# Side-chain requirements of a minibinder against TusB

The site on the sulfur transfer complex subunit TusB of Buchnera aphidicola posed a mixed chemical problem. Two neighbouring phenylalanines lay among lysine-bearing helices, beside a polar loop of serine, glutamate and threonine. A binder had to cover nonpolar surface while compensating the polar groups that it removed from water.

Target sequence: MLHILLHSPYKISIKSLLSLSSETDDLVCIQDGVILGIKNNIYFKKIHFFFKIIYFLEDDLYARGLYKFILKSDKIIDYNCFVKLTAKHKKSITW

Starting minibinder, 83 residues: SKEEQLKKVFAQYSIYPPELQELAFESVKKAAERAKTPEEFVKRQFERIKRAGPEYFPLDENNPKDIERLKKLYEGLREIQNQ

Modelled complex:
């Protein structure tokens, strides 16, 4: 299953997001969701336990001046890759 | 209840930090349902721990005691899930 995070992680229940995740699920962060990629709290440091791969949309990082703060281990994707990712998964959930 | 029994097994064999215990329970419960063998479950959990950072999960994939605790966790969860 694909999780799509649109809203700032500070405006949603991160505990709910993590509790509904499976070790085989991917997470893609777009819009304000890309704020998740900056390291500054306990949940962000441990998020890789809960999701297989975590993606960040490049355009949304750039628009927010966050591109330089993304960890090397995270995957930055363009819009074409985002569309392919959504088509690859049978189910998705938006946050 | 079945959920309470699963929580007791998880707490008995828990290897996860207290601040993540409730969230880890849900994720590990699903992982146990998916895994076909104790060895598969153990391998996948160590892969998750390495991916997340071993400083947050003080387990050693080369420690026989940690391997055995994860195997017992799997077996205990599966026994209840198969009821």
């Amino acid at each position: 299953m694909l999780h799509i995070l649109l809203h700032s992680p500070y405006k949603i229940s991160i505990k709910s997001l993590l509790s509904l995740s499976s070790e085989t699920d991917d997470l893609v962060c777009i819009q304000d969701g890309v704020i998740l990629g900056i390291k500054n709290n306990i949940y962000f440091k441990k998020i890789h336990f809960f999701f297989k791969i975590i993606y960040f949309l490049e355009d949304d990082l750039y628009a927010r001046g966050l591109y330089k703060f993304i960890l090397k281990s995270d995957k930055i994707i363009d819009y074409n890759c985002f569309v392919k990712l959504t088509a690859k998964h049978k189910k998705s959930i938006t946050w | 209840s079945k959920e309470e029994q699963l929580k007791k097994v998880f707490a008995q064999y828990s290897i996860y930090p207290p601040e993540l215990q409730e969230l880890a329970f849900e994720s590990v419960k699903k992982a146990a349902e998916r895994a076909k063998t104790p060895e598969e479950f153990v391998k996948r959990q160590f892969e998750r721990i390495k991916r997340a950072g071993p400083e947050y999960f003080p387990l050693d994939e080369n420690n026989p005691k940690d391997i055995e605790r994860l195997k017992k966790l799997y077996e205990g969860l599966r026994e209840i899930q198969n009821q």

All structures and binding outcomes here were computed, and no binder was made or assayed. In each round, a script mutated the best design so far.

## 1. Positions 27, 51 and 56

Mutating serine 27 to threonine, arginine 51 to threonine and tyrosine 56 to glutamine sent computed binding sharply down. Binder Ser27 had rested against target Phe50 and binder Tyr56 against target Lys46, while binder Arg51 had hydrogen-bonded to the target backbone at His48 and Phe51. Threonine was probably too short to replace that arginine, but the variant could not be placed reliably, and the starting design was kept.

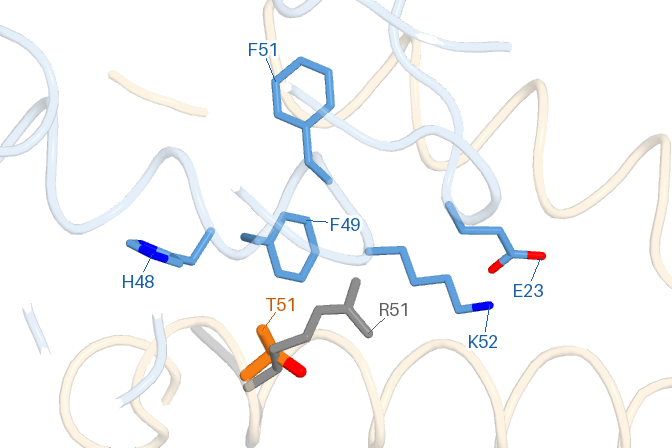
Arginine 51 to threonine near target His48, Phe49 and Phe51, with the old side chain gray, the new one orange and target residues blue. Each close-up shows one of several predicted models, with close polar atoms joined by dashes; the description keeps to bonds found in a majority of the models.

## 2. Positions 26, 28 and 45

Glutamate 26 to tyrosine, valine 28 to isoleucine and glutamine 45 to arginine were together predicted to be severely damaging. The first two positions had only grazed the target, whereas binder Gln45 had hydrogen-bonded to target Glu23. All three replacements were larger and may have crowded the fit, although no dependable model emerged to show this.

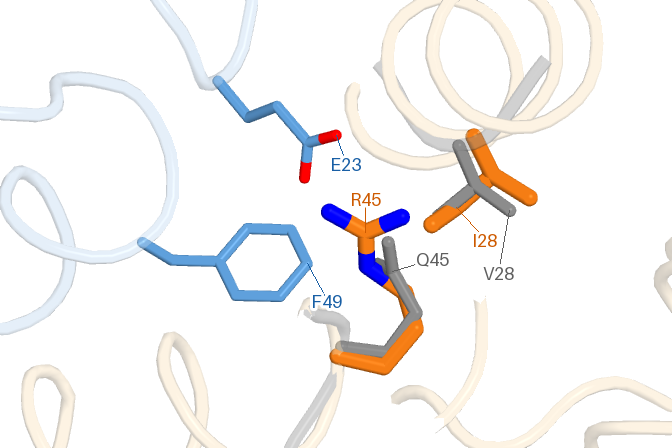
Glutamine 45 to arginine and valine 28 to isoleucine, superimposed on the earlier pose beside target Glu23 and Phe49.

## 3. Position 34

With arginine 34 to glutamate alone, the design was predicted to bind far worse. Binder Arg34, on helix 2, had hydrogen-bonded to target Ser22. The variant's placement was uncertain, but replacing a hydrogen-bond donor with an acid near target Glu23 plausibly disrupted recognition of this loop.

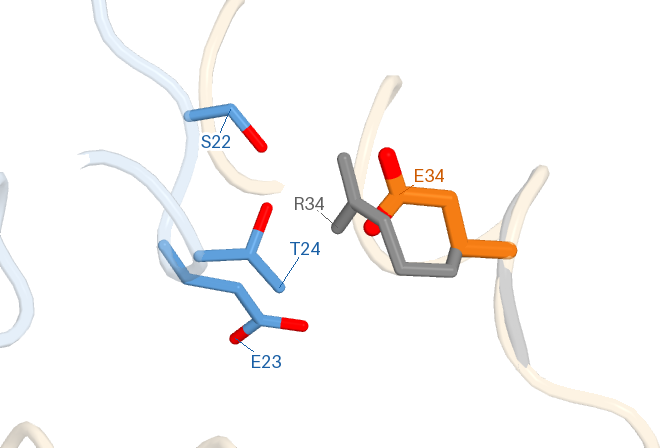
Arginine 34 to glutamate, overlaid on the earlier pose with target Ser22, Glu23 and Thr24.

## 4. Positions 27, 45 and 48

Serine 27 to aspartate, glutamine 45 to leucine and arginine 48 to aspartate lowered computed binding greatly, leaving no well-defined complex. Binder Arg48 had formed a salt bridge with target Glu23, and had both leaned on target Phe49 and hydrogen-bonded to its backbone. With binder Gln45 also gone, the target's acid lost its polar partners and probably faced a like charge.

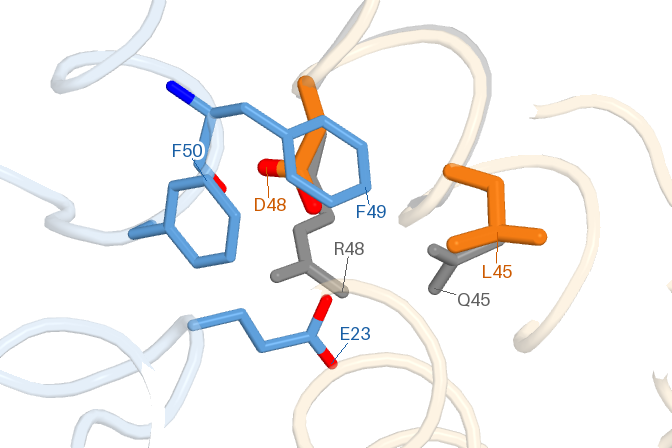
Arginine 48 to aspartate and glutamine 45 to leucine, placed on the earlier pose near target Glu23, Phe49 and Phe50.

## 5. Positions 19, 34 and 57

The variant carrying glutamate 19 to aspartate, arginine 34 to isoleucine and phenylalanine 57 to leucine was predicted to bind much worse. The original residues had contacted target Ile42, Ser22 and Phe49, respectively. Isoleucine could not supply the arginine's side-chain hydrogen bond, a likely liability, but the new contacts remained unresolved.

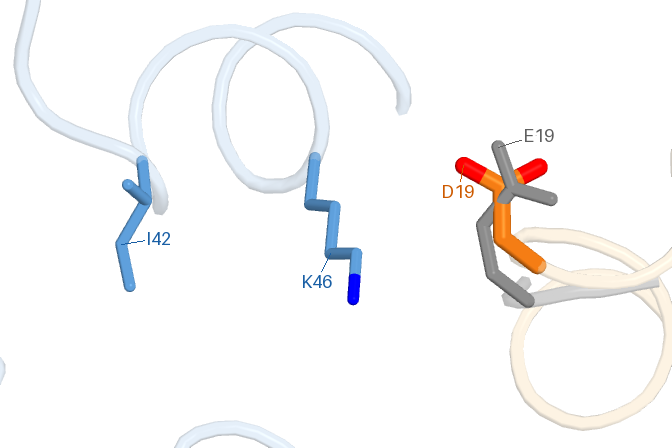
Glutamate 19 to aspartate beside target Ile42 and Lys46.

## 6. Positions 19, 30 and 57

When glutamate 19 to aspartate was combined with lysine 30 to tryptophan and phenylalanine 57 to isoleucine, computed binding fell steeply. Binder Lys30 had hydrogen-bonded to the target backbone at Ser19, Leu20 and Ser21. An ammonium group can serve several carbonyls at once, which a rigid indole cannot. That difference may have contributed, though there was no trustworthy structure to inspect.

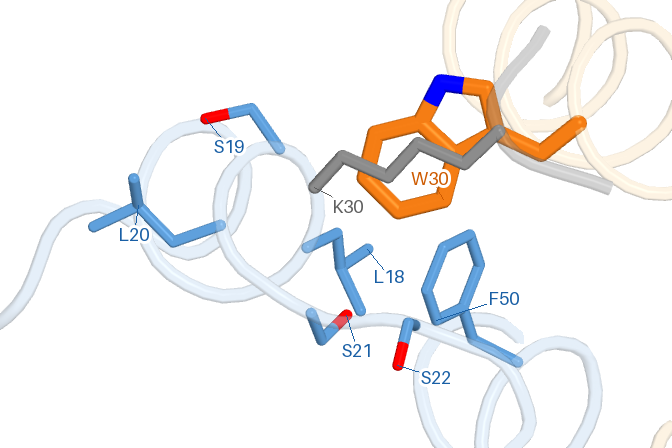
Lysine 30 to tryptophan, with target residues including Ser19, Leu20 and Ser21.

## 7. Positions 23, 26 and 48

Changing leucine 23 to glutamate, glutamate 26 to tryptophan and arginine 48 to glutamate was predicted to be highly damaging, and gave no settled binding geometry. Binder Leu23 had nestled among target Lys15, Leu18, Ser19, Tyr43 and Phe50. Burying a carboxylate there was probably costly, as was reversing the charge opposite target Glu23.

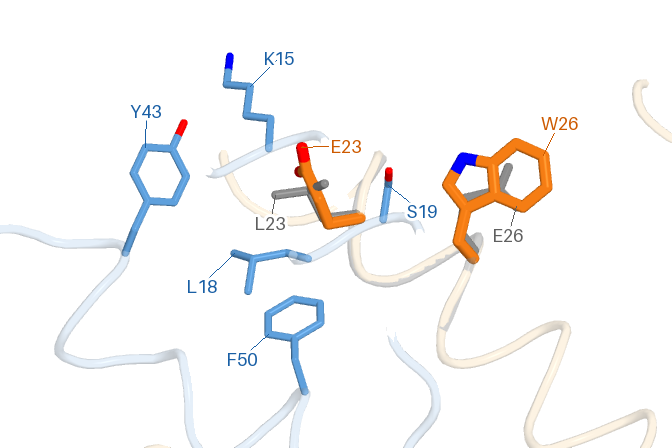
Leucine 23 to glutamate and glutamate 26 to tryptophan, overlaid on the earlier pose near target Leu18, Ser19, Tyr43 and Phe50.

## 8. Position 34

Arginine 34 to methionine drove computed binding far down. Methionine retained a long, flexible chain but lacked the guanidinium group, and no credible complex was obtained. Since even a neutral replacement was damaging, the arginine's charge or its bond to target Ser22 appeared valuable in itself. The starting design remained the best design so far.

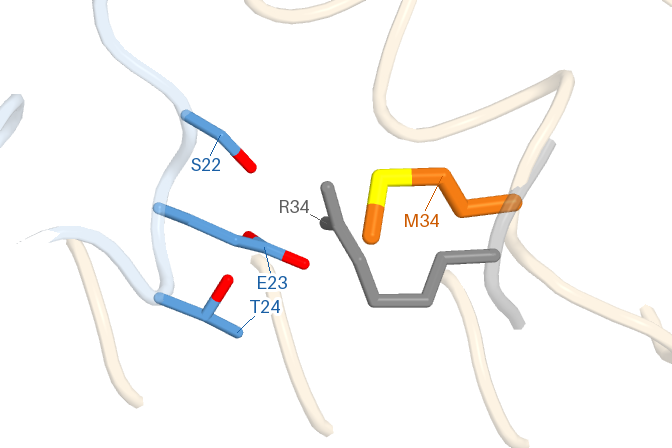
Arginine 34 to methionine next to target Ser22, Glu23 and Thr24.

## 9. Positions 9, 19 and 58

Valine 9 to alanine, glutamate 19 to aspartate and proline 58 to lysine were together predicted to be advantageous, and all were carried forward. Binder Glu19 had lain against target Ile42, whereas the shorter Asp19 formed a salt bridge with target Lys46. Binder Leu20 gained contact with target Phe49 and Phe50, while binder Leu23 lost contact with target Ser19 and Phe50. The new charge pair offered a plausible explanation, but positions 9 and 58, without lasting target contacts, could have acted through the binder's fold.

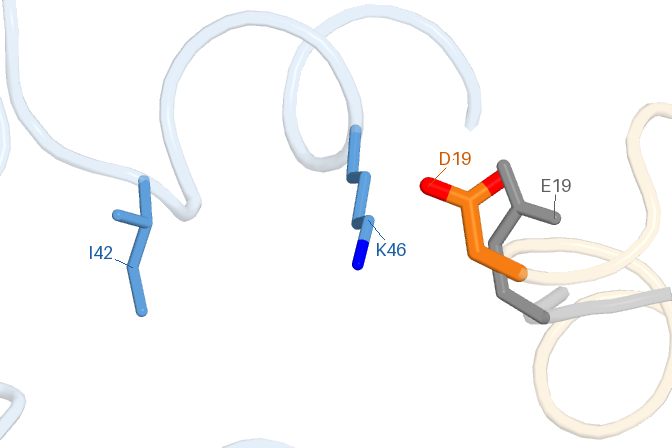
Glutamate 19 to aspartate, shown with target Ile42 and Lys46.

## 10. Position 34

Arginine 34 to glutamate, repeated on the new background, lowered computed binding and was discarded. Binder Arg34 had bonded to target Ser22 and touched target Thr24. Its replacement instead sat close to the like charge of target Glu23, suggesting that repulsion compounded the missing hydrogen bond. Binder Lys30 also lost its bond to the backbone of target Ser19.

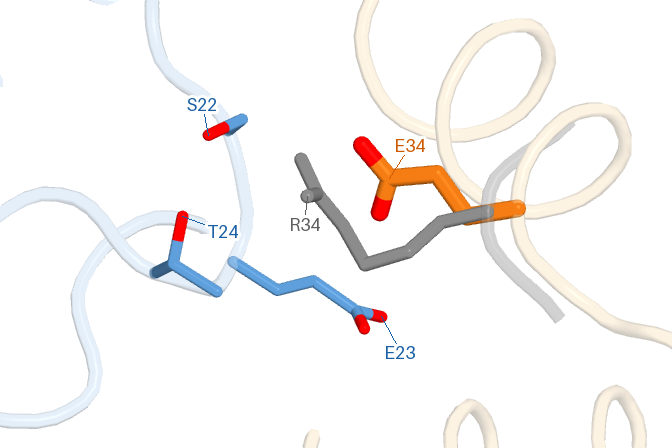
Arginine 34 to glutamate beside target Ser22, Glu23 and Thr24.

## 11. Positions 34, 51 and 57

With arginine 34 to valine, arginine 51 to glutamine and phenylalanine 57 to asparagine, the design was predicted to bind far worse. The arginines had bonded to target Ser22 and to the target backbone around His48, and binder Phe57 had covered target Phe49. Polar and nonpolar contacts were thus at risk together, and the uncertain model could not separate their effects.

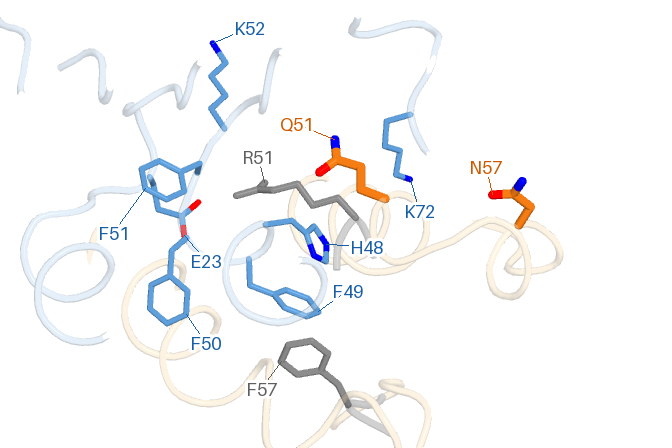
Arginine 51 to glutamine and phenylalanine 57 to asparagine near target His48, Phe49 and Phe51.

## 12. Positions 20, 34 and 49

Leucine 20 to tryptophan, arginine 34 to lysine and isoleucine 49 to glutamine were predicted to be damaging as a set. Binder Trp20 still met target Lys46 and Phe49 but no longer Phe50. Binder Lys34 preserved the bond to target Ser22, and binder Gln49 remained marginal to the interface. Elsewhere, binder Gln45 and Arg51 lost hydrogen bonds to target Glu23 and Phe49, respectively. A new salt bridge from binder Glu55 to target Lys45 apparently did not compensate.

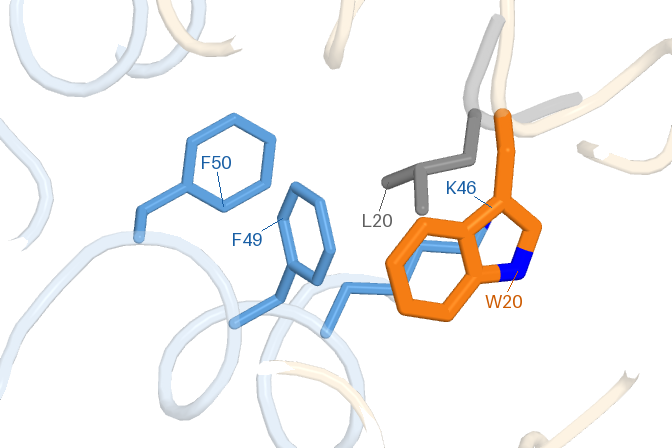
Leucine 20 to tryptophan with target Lys46, Phe49 and Phe50.

## 13. Positions 26, 31 and 45

After mutation of glutamate 26 to methionine, alanine 31 to leucine and glutamine 45 to methionine, computed binding dropped heavily. Binder Glu26 had contacted target Ser19, and the other two residues had adjoined target Glu23. The variant's orientation was unclear, but nonpolar side chains probably suited that carboxylate poorly, especially without the glutamine's hydrogen bond.

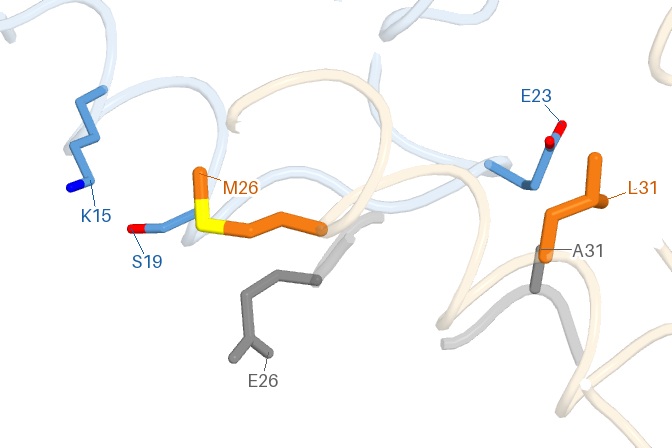
Glutamate 26 to methionine and alanine 31 to leucine near target Lys15, Ser19 and Glu23.

## 14. Position 12

Glutamine 12 to lysine was predicted to be tolerated, with essentially no change. Neither side chain at this helix 1 position engaged the target consistently, although binder Glu26 and Lys30 lost their contacts with target Ser19. The mutation was not retained.

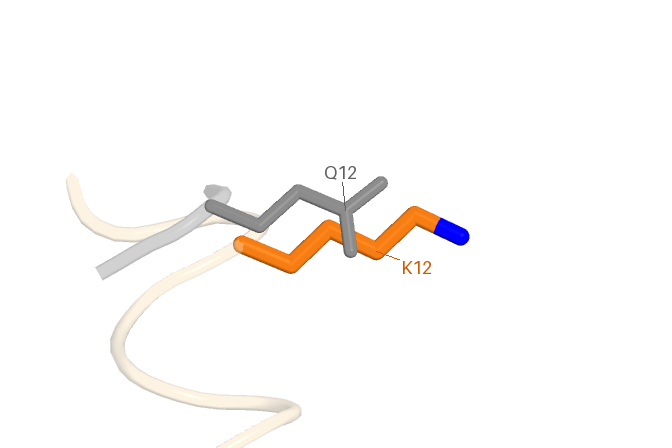
Glutamine 12 to lysine, with no target residue near enough to show.

## 15. Positions 48, 52 and 55

Arginine 48 to glutamate, alanine 52 to arginine and glutamate 55 to aspartate reduced computed binding drastically. Binder Arg48 had paired with target Glu23, and the small binder Ala52 had fitted against target His48 and Phe49. Charge repulsion and crowding were both reasonable explanations, but no reliable complex was available to distinguish them.

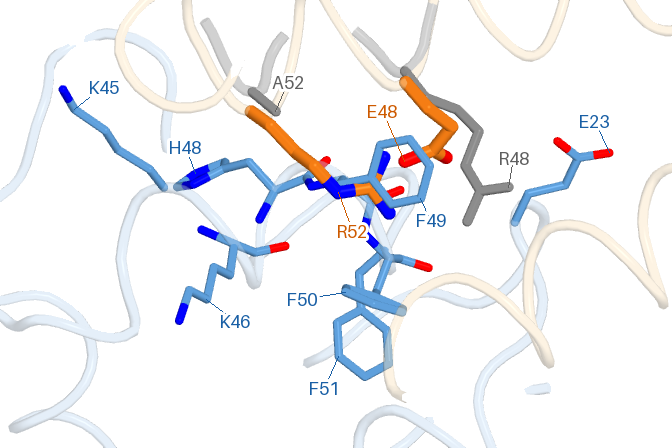
Alanine 52 to arginine and arginine 48 to glutamate, superimposed on the earlier pose near target Glu23, His48 and Phe49.

## 16. Positions 19, 26 and 56

The combination of aspartate 19 to glutamine, glutamate 26 to tyrosine and tyrosine 56 to glutamate was predicted to bind much worse. It removed the charge pairing with target Lys46, enlarged the residue beside target Ser19 and replaced a ring that had only brushed target Lys46. The new contacts could not be assigned, and the round 9 variant stayed the best design so far.

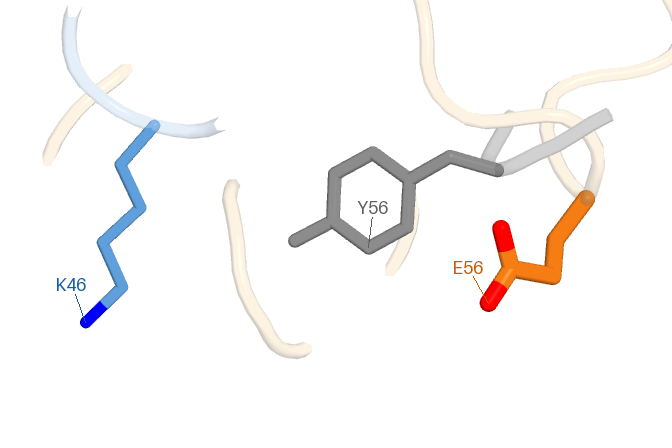
Tyrosine 56 to glutamate beside target Lys46.

## 17. Position 15

With isoleucine 15 to lysine, computed binding went up, and the mutation was kept. Neither residue in this binder loop made a persistent target contact, so direct interactions did not explain the gain. Nearby, binder Asp19 gained a salt bridge with target Lys15 and binder Tyr16 settled against target Lys46, while some packing was lost, including binder Leu20 on target Phe49. The effect may therefore have been indirect.

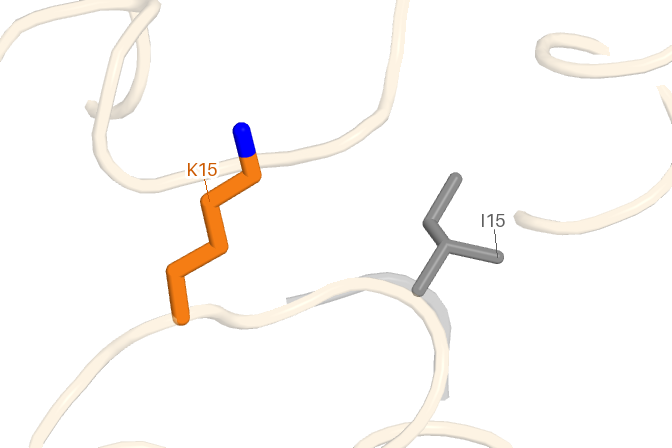
Isoleucine 15 to lysine, with the old binder overlaid on the new pose and no target residue close enough to draw.

## 18. Positions 16, 24 and 69

Tyrosine 16 to leucine, alanine 24 to methionine and arginine 69 to lysine gave a design predicted to bind better, which was adopted. Binder Met24 met target Phe49 and Phe50 as the alanine had, perhaps filling the space more completely. Binder Leu16 stayed on target Phe49 but gave up the tyrosine's contacts with target Lys46, and position 69 had no regular target partner. Binder Tyr56 gained contact with target Phe49, while binder Asp19 lost its bridge to target Lys15. Better coverage of the rings was a plausible cause, though no mutation was tested alone.

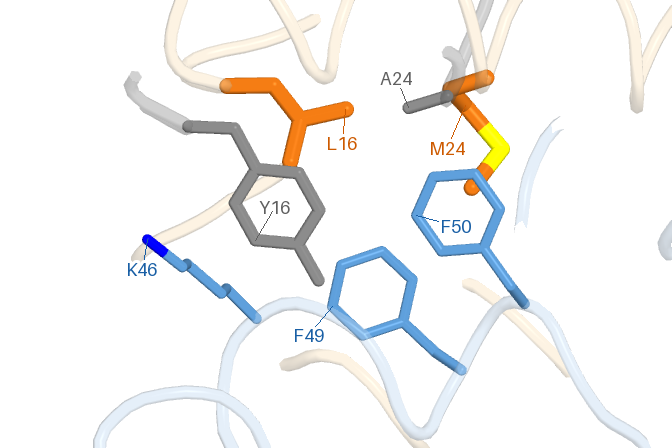
Alanine 24 to methionine and tyrosine 16 to leucine with target Lys46, Phe49 and Phe50.

## What the predictions favored

The round 18 design was the best overall and was predicted to bind far better than the start. It combined the mutations of rounds 9, 17 and 18.

Final sequence: SKEEQLKKAFAQYSKLPPDLQELMFESVKKAAERAKTPEEFVKRQFERIKRAGPEYFKLDENNPKDIEKLKKLYEGLREIQNQ

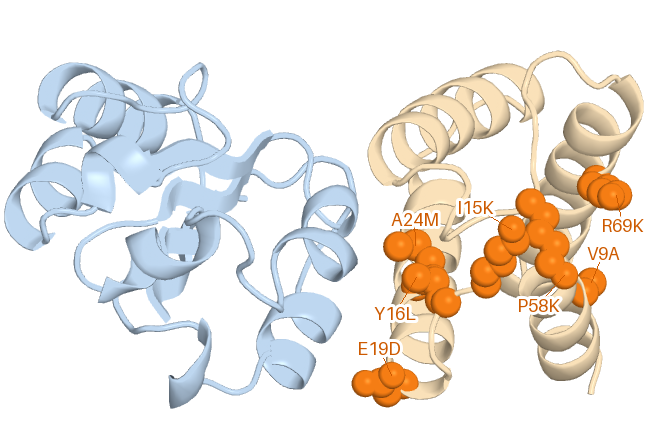
The final complex, with the target pale blue, the binder pale orange and side chains that differ from the start as orange spheres.

The predictions favored a nonpolar cover over target Phe49 and Phe50. Binder Leu16, Leu23 and Met24 supplied aliphatic surface, Tyr56 and Phe57 supplied rings, and Ala52 provided a small side chain at close range. Binder Leu20 flanked this patch against target Lys46. Aspartate at binder position 19 accompanied one gain, but its salt bridges were not among the final contacts.

Around the target's polar loop, the predictions favored hydrogen-bond donors and positive charge. Binder Lys30 served the target backbone, binder Arg34 engaged target Ser22, and binder Gln45 and Arg48 held target Glu23. Binder Arg51 added backbone bonds at target Phe49 and Phe51.

The clearest change to avoid was an acidic or nonpolar replacement of binder Arg34, which lowered computed binding on its own. Evidence from combined mutations also argued against acids at binder positions 23 and 48, bulky replacements at 20, 26, 30 and 52, and loss of the glutamine at 45.